Reading a minibinder's interface, step by step

The target, a metal-sulfur cluster assembly factor from Corynebacterium bovis: MTETSPPRAPQMDPNPLSDVPRPPREPTEEELVLIGRIEECLGEVIDPELGINVVDLGLVYDIWVEDETVAVVNMTLTSPACPLTEMLEEQVDYEITSVLENEITEVRLNWVWSPAWGPHMINEDGREQLRFLGFSV

The starting binder, 89 residues long: HHHHFSTLEEKLKELERLQKALEKRLKWLERLKEFLEEAREEFEENKDSMSKPERAFKLAWIKHLERKIVKVKEEIEDVIEEIEEVLAQ

Backbone model:
């Protein structure tokens, strides 16, 4: 029961209780299609630490569209001390804006820490890939 | 049938879009080569101190970068071909 509770001893910013950006409203049908395409683009973004895409790792918490042209992504890390956030940000920006260049003009990536990421968030495709790489899951 | 202004405007807008697409991909190719060089150097410098899973993860990352470089080179060639087609009209 208690082993799943994250400790609330923050080491650095951001404050874990700070406002996590949220979608302003329910998406329209057109936005849902675009969100699905954004998620497909994120399937090409690879975590440099594990070599697996961020969607299969369960690192993508939210996707929505603002102003018809801004892709907003709430994403987290498998390691809070990851020094490679810039590499992830650059991959996210390229994969979305190069594929959806007629629809998306800006990507806003929010690093979020709530809920805390854990291995249970990895989907079956990600687990299979980790097993092939020698990781015990 | 007389599309000179509208067609010319459409052509110029398309060429501008394609030029931006080309520049973005060329810049990304350069970044990918930098990531790959850094990843290979890190691997060679640290491989003897890495665990077996750490080596596998780094090799997967290197392989990913190599695949992305091939993919973006193909995208660049496709954009160049599109530019040439528009210019030939």
């Amino acid at each position: 029961m208690t082993e799943t509770s994250p400790p609330r001893a923050p080491q650095m910013d951001p404050n874990p209780l700070s406002d996590v950006p949220r979608p302003p409203r329910e998406p329209t049908e057109e936005e849902l299609v675009l969100i699905g395409r954004i998620e497909e683009c994120l399937g090409e973004v690879i975590d440099p630490e594990l070599g697996i895409n961020v969607v299969d790792l369960g690192l993508v918490y939210d996707i929505w569209v603002e102003d018809e042209t801004v892709a907003v992504v709430n994403m987290t890390l498998t390691s809070p001390a990851c020094p490679l956030t810039e590499m992830l940000e650059e991959q996210v920006d390229y994969e979305i804006t190069s594929v959806l260049e007629n629809e998306i003009t800006e990507v806003r990536l929010n690093w979020v820490w709530s809920p805390a990421w854990g291995p249970h968030m990895i989907n079956e495709d990600g687990r299979e890939q980790l097993r092939f790489l020698g990781f015990s899951v | 049938h007389h599309h000179h202004f509208s067609t010319l405007e459409e052509k110029l807008k398309e060429l501008e879009r394609l030029q931006k697409a080309l520049e973005k991909r060329l810049k990304w190719l350069e970044r990918l080569k930098e990531f790959l060089e850094e990843a290979r150097e890190e691997f060679e410098e640290n491989k003897d101190s890495m665990s077996k899973p750490e080596r596998a993860f780094k090799l997967a990352w290197i392989k990913h970068l190599e695949r992305k470089i091939v993919k973006v080179k193909e995208e660049i060639e496709d954009v160049i071909e599109e530019i040439e087609e528009v210019l030939a009209q």

The binder's first helix lies against target residues M87 to E101, with several side chains around Y94. Its second helix reaches target I46, P48, L50, L133 and F135, plus the acidic E44 and E95. All structures here are computer models, and every effect on binding is predicted from them rather than measured.

Each step modifies the baseline, the best design so far. Substituted residues are the binder's, and their partners are the target's.

Step 1. A56->T and K68->I alter the second helix, where A56 rests on L133 and K68 forms salt bridges with E44 and E95. True or false: this variant would outperform the baseline. Prediction: False, it would underperform badly. No reliable bound arrangement emerges. Losing the positive charge between two glutamates is a plausible cause, though threonine could also crowd L133.

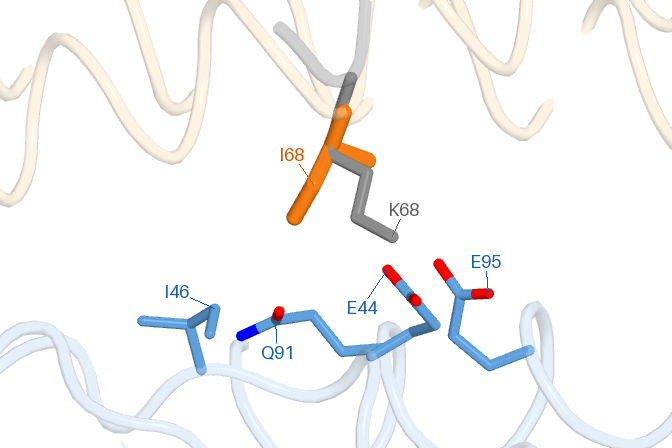
K68->I, overlaid on the earlier design's pose near target E44, I46, Q91 and E95, with the old side chain gray, the new one orange and the target blue. The close-ups each come from a single predicted structure, whose polar contacts are dashed; the text follows the consensus of the predictions, so the two can differ.

Step 2. R25, in the first helix, leans on Y94, hydrogen-bonds to the S98 backbone and pairs with E101. Does R25->H raise, lower or preserve binding? Prediction: Lowers it. Histidine hydrogen-bonds to Y94, and binder P53 settles against F135, but the links to S98 and E101 vanish, probably because histidine is shorter and mostly uncharged.

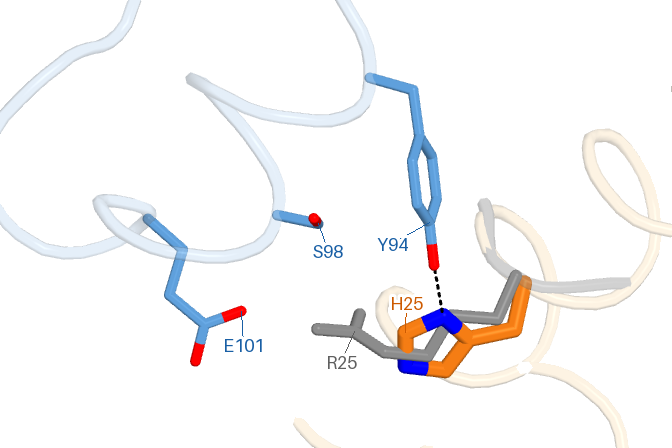
R25->H with target Y94, S98 and E101.

Step 3. Does R25->L, replacing that same arginine, make the binder weaker? Prediction: Yes, much weaker. The model cannot place the binder with confidence. Leucine offers neither charge nor side-chain hydrogen bonds, which this position seems to want.

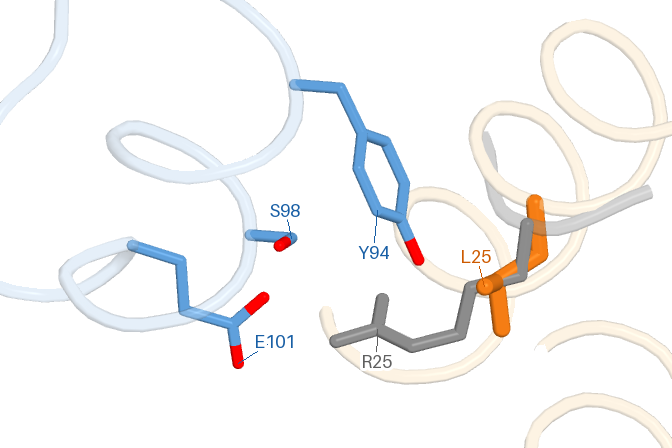
R25->L with target Y94, S98 and E101.

Step 4. W28, in the first helix, lies against E90, Q91 and Y94, while P53, in the second, grazes L133 and G134. W28->Y with P53->Q: keep or toss? Prediction: Keep; binding improves. Tyrosine retains all three partners and glutamine rests on F135. Binder R31 gains packing against E90, while R25 loses its E101 salt bridge. The new F135 contact may help, but neither substitution is tested alone. Both enter the baseline.

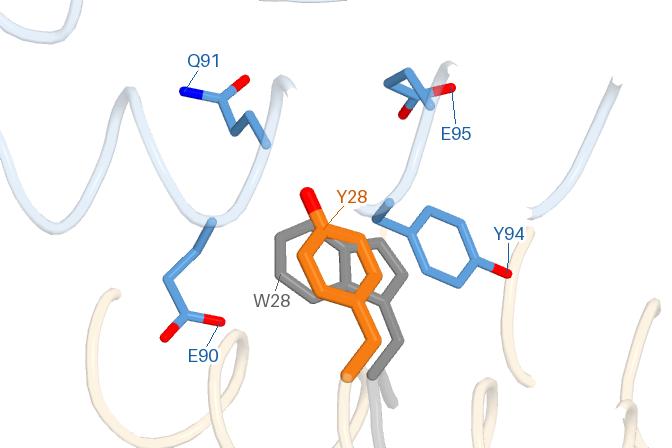
W28->Y with target E90, Q91, Y94 and E95.

Step 5. In the first helix, K24 lies along Y94 and hydrogen-bonds to T97, and E38 only brushes M87. Would you expect K24->A with E38->D to push affinity up or down? Prediction: Down, sharply. Alanine hardly reaches Y94, and aspartate makes no lasting contact. Lysine had more to lose, making its removal the likelier cause.

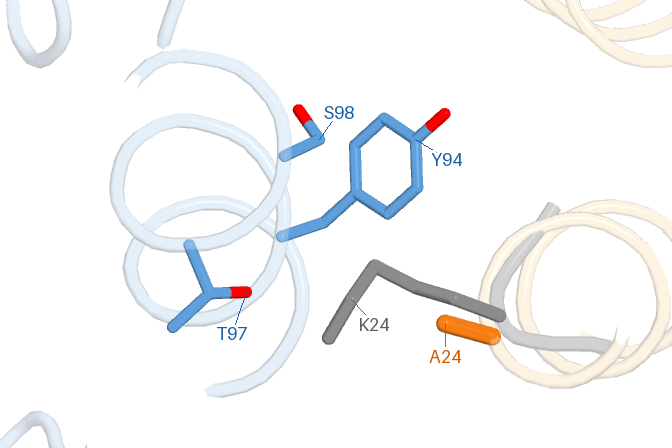
K24->A with target Y94, T97 and S98.

Step 6. K24->F replaces the same lysine, and W61->Y replaces a second-helix tryptophan touching I46, P48, M87 and Q91. True or false: this pair would beat the baseline. Prediction: False, it would fall far short. F24 rests on Y94 and T97 without the hydrogen bond. Y61 keeps I46 and P48 and hydrogen-bonds to Q91 but misses M87, and binder Y28 slips off E90. Aromatic character alone seems insufficient in at least one of these positions.

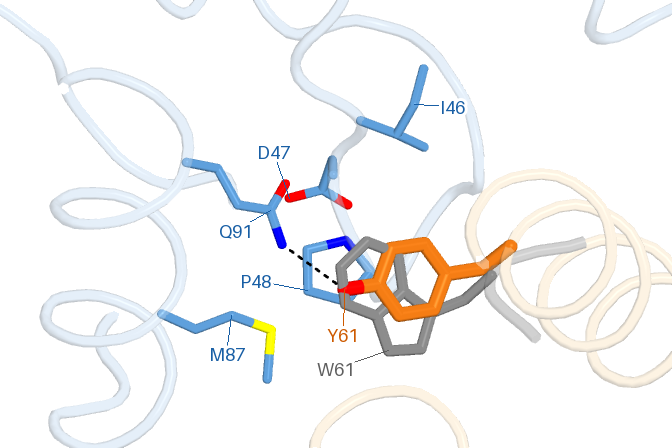
W61->Y with target I46, P48, M87 and Q91.

Step 7. R31, in the first helix, forms salt bridges with E86 and E90, and F57, in the second, sits among L50, L130, L133 and F135. Does R31->Q with F57->E raise, lower or preserve binding? Prediction: Lowers it greatly. No dependable pose is found. A negative charge amid greasy side chains is probably costly, and the lost arginine may contribute.

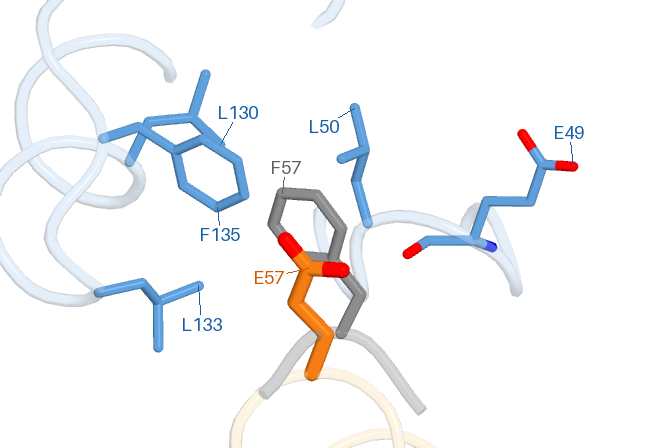
F57->E with target E49, L50, L130, L133 and F135.

Step 8. E54, in the second helix, has no persistent partner. Does E54->Q weaken the binder? Prediction: No, binding is about unchanged. Glutamine also stays clear of the target, so this charge appears to matter little. The baseline keeps E54.

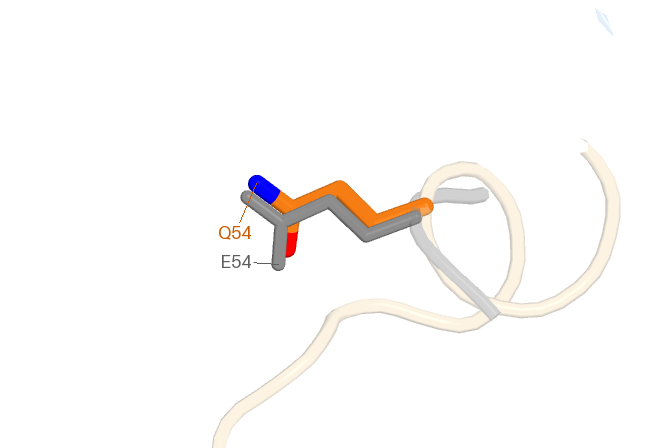
E54->Q, with no target residue near enough to draw.

Step 9. In the first helix, R25 now only leans on Y94, and F35 touches M87. R25->H with F35->W: keep or toss? Prediction: Keep; binding improves. H25 both packs against and hydrogen-bonds to Y94, and the larger W35 spans M87, E90 and Q91. Binder Y28 and R31 stop packing on E90, and E75 loses its hydrogen bond to Y94. Unlike in step 2, arginine has no E101 salt bridge to give up, so histidine may cost less while tryptophan adds surface. Both are carried forward, with the credit unresolved.

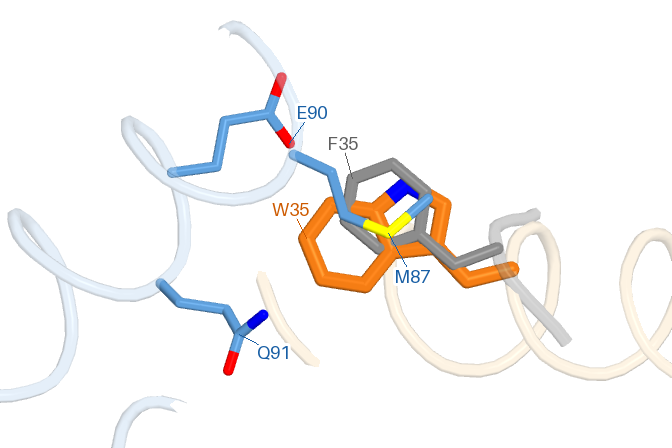
F35->W with target M87, E90 and Q91.

Step 10. F57 covers L50, L130, L133 and F135, and W61 covers I46, P48, M87 and Q91. Do you think F57->N with W61->N moves affinity up or down? Prediction: Down. N57 retains only L50 and N61 only P48. Binder K58 pairs with E49 and A60 meets L133, but these gains apparently cannot offset the lost packing.

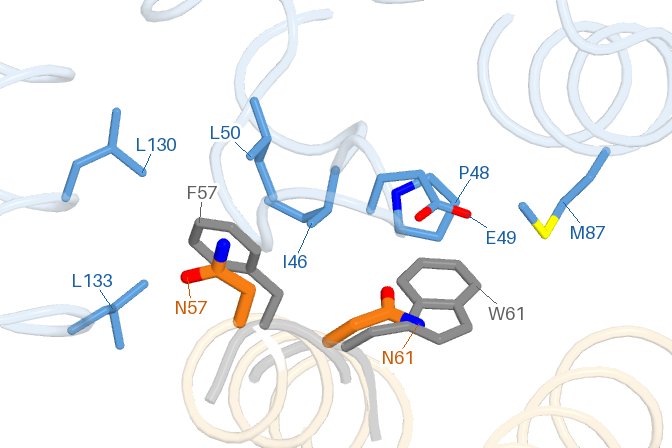
F57->N and W61->N with target I46, P48, L50, M87 and L133.

Step 11. F57->S replaces that same phenylalanine on its own. True or false: the variant would outperform the baseline. Prediction: True, it would. Serine gives up L130, L133 and F135, but stays against L50 and hydrogen-bonds to its backbone. That bond may be worth more than the ring's packing, which also casts suspicion on W61->N in step 10. S57 joins the baseline.

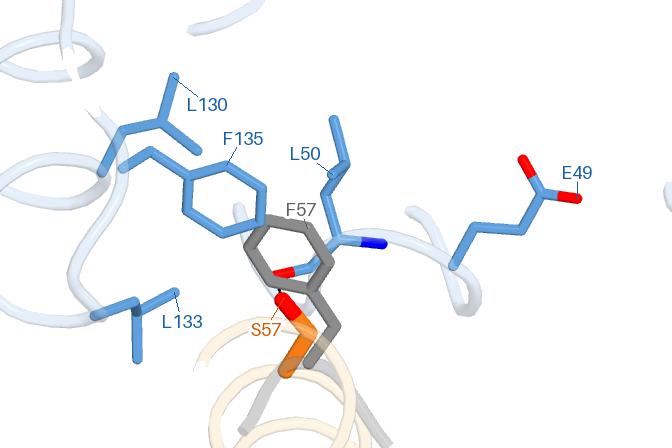
F57->S with target E49, L50, L130, L133 and F135.

Step 12. R31 now forms a salt bridge with E90 alone. Does R31->L raise, lower or preserve binding? Prediction: Roughly preserves it. Leucine rests against E90, so either packing compensates or the salt bridge contributes little. R31 stays.

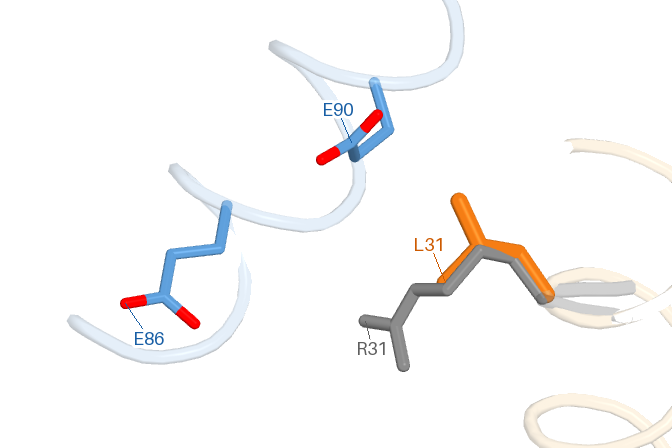
R31->L with target E86 and E90.

Step 13. In the second helix, S57 holds the L50 backbone and H64 touches I46. Does S57->M with H64->F make a weaker binder? Prediction: Yes, weaker. Methionine contacts L50 and F135, and phenylalanine still meets I46. The missing backbone hydrogen bond is a likely reason, although F64 may share the blame.

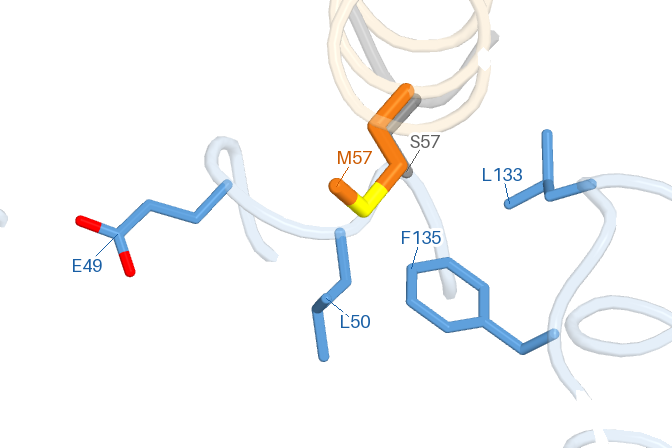
S57->M with target E49, L50, L133 and F135.

Step 14. R31->T shortens the side chain that pairs with E90. Keep or toss? Prediction: Either; binding is essentially unaffected. Threonine scarcely reaches E90, suggesting that this salt bridge is dispensable and that F57->E was the greater problem in step 7. The baseline retains R31.

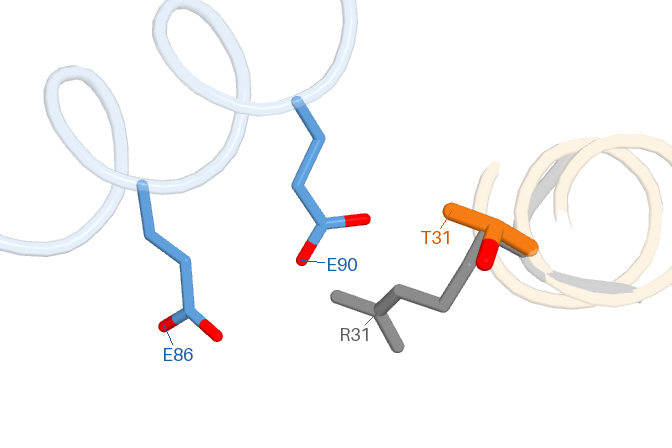
R31->T with target E86 and E90.

Step 15. K24 engages Y94 and T97, and Y28 lies on Q91 and Y94. What is your view: does K24->Y with Y28->S send affinity up or down? Prediction: Far down. Y24 hydrogen-bonds to D93, T97 and the Y94 backbone, while S28 touches only Y94. The extra bonds may not repay the loss of the ring at 28, or tyrosine may be a poor substitute for lysine.

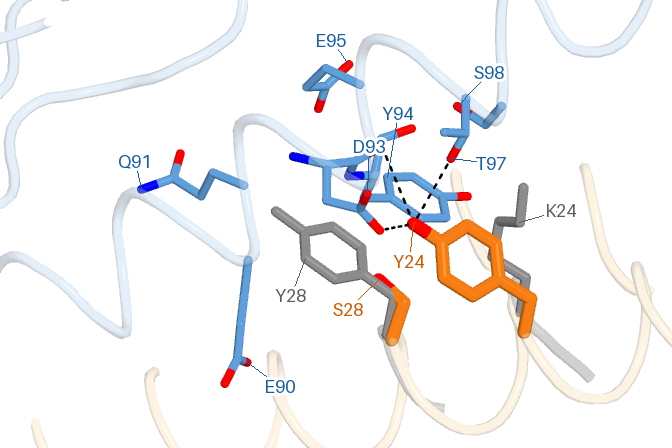
K24->Y and Y28->S with target Q91, D93, Y94 and T97.

Step 16. H25 hydrogen-bonds to Y94, which Y28 also touches along with Q91. True or false: H25->W with Y28->F would outperform the baseline. Prediction: False, it would underperform. W25 shifts to S98 and V99, and F28 contacts Y94 and E95. Binder R17 gains a hydrogen bond to N102 and R31 meets Y94, while V72 leaves it. Losing histidine's hold on Y94 may explain the drop, though the two substitutions cannot be separated.

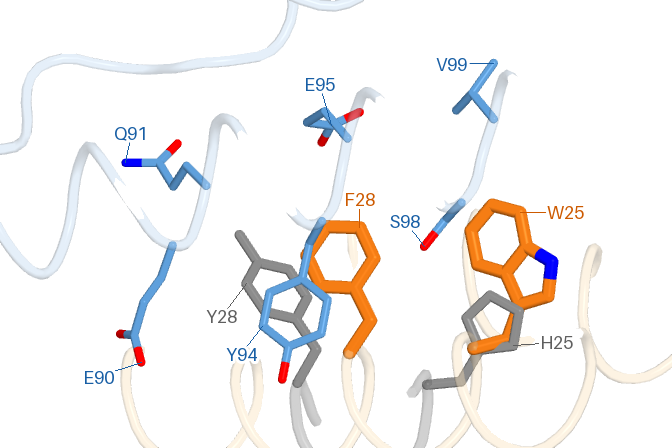
H25->W and Y28->F with target Q91, Y94, E95, S98 and V99.

The best design is the one from step 11, carrying R25->H, W28->Y, F35->W, P53->Q and F57->S. Its interface is modelled with confidence, and it is predicted to bind far better than the starting binder.

Its sequence: HHHHFSTLEEKLKELERLQKALEKHLKYLERLKEWLEEAREEFEENKDSMSKQERASKLAWIKHLERKIVKVKEEIEDVIEEIEEVLAQ

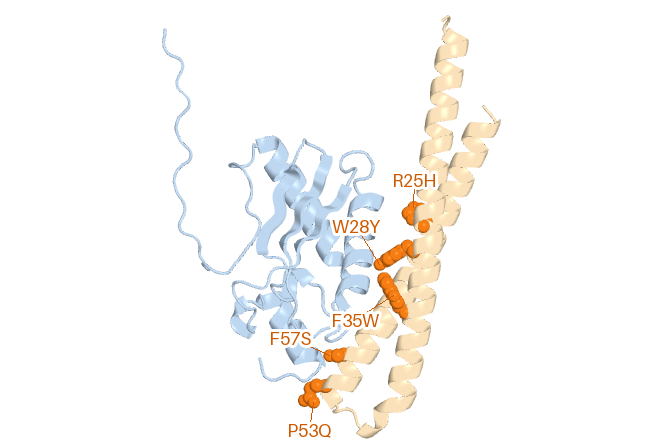
The final complex, with the target pale blue, the binder pale orange and side chains that differ from the start as orange spheres.

For this target, the predictions favor surrounding Y94 with a lysine at binder position 24 that also reaches T97, a hydrogen-bonding residue at 25 and an aromatic ring at 28. They favor tryptophans at 35 and 61 around target M87 and Q91, with the latter extending to I46 and P48. Binder position 57 does best with a small serine bonded to the target's L50 backbone, and glutamine at 53 fits against target G134 and F135. Binder K68 and R17 supply positive charge for target E44, E95 and E101, while positions 31 and 54 tolerate the changes tried there alone.

The predictions argue against leucine at 25. With less certainty, since these substitutions came in pairs, they also discourage replacing K24 or K68, shrinking Y28 or W61, and putting a negative charge at 57.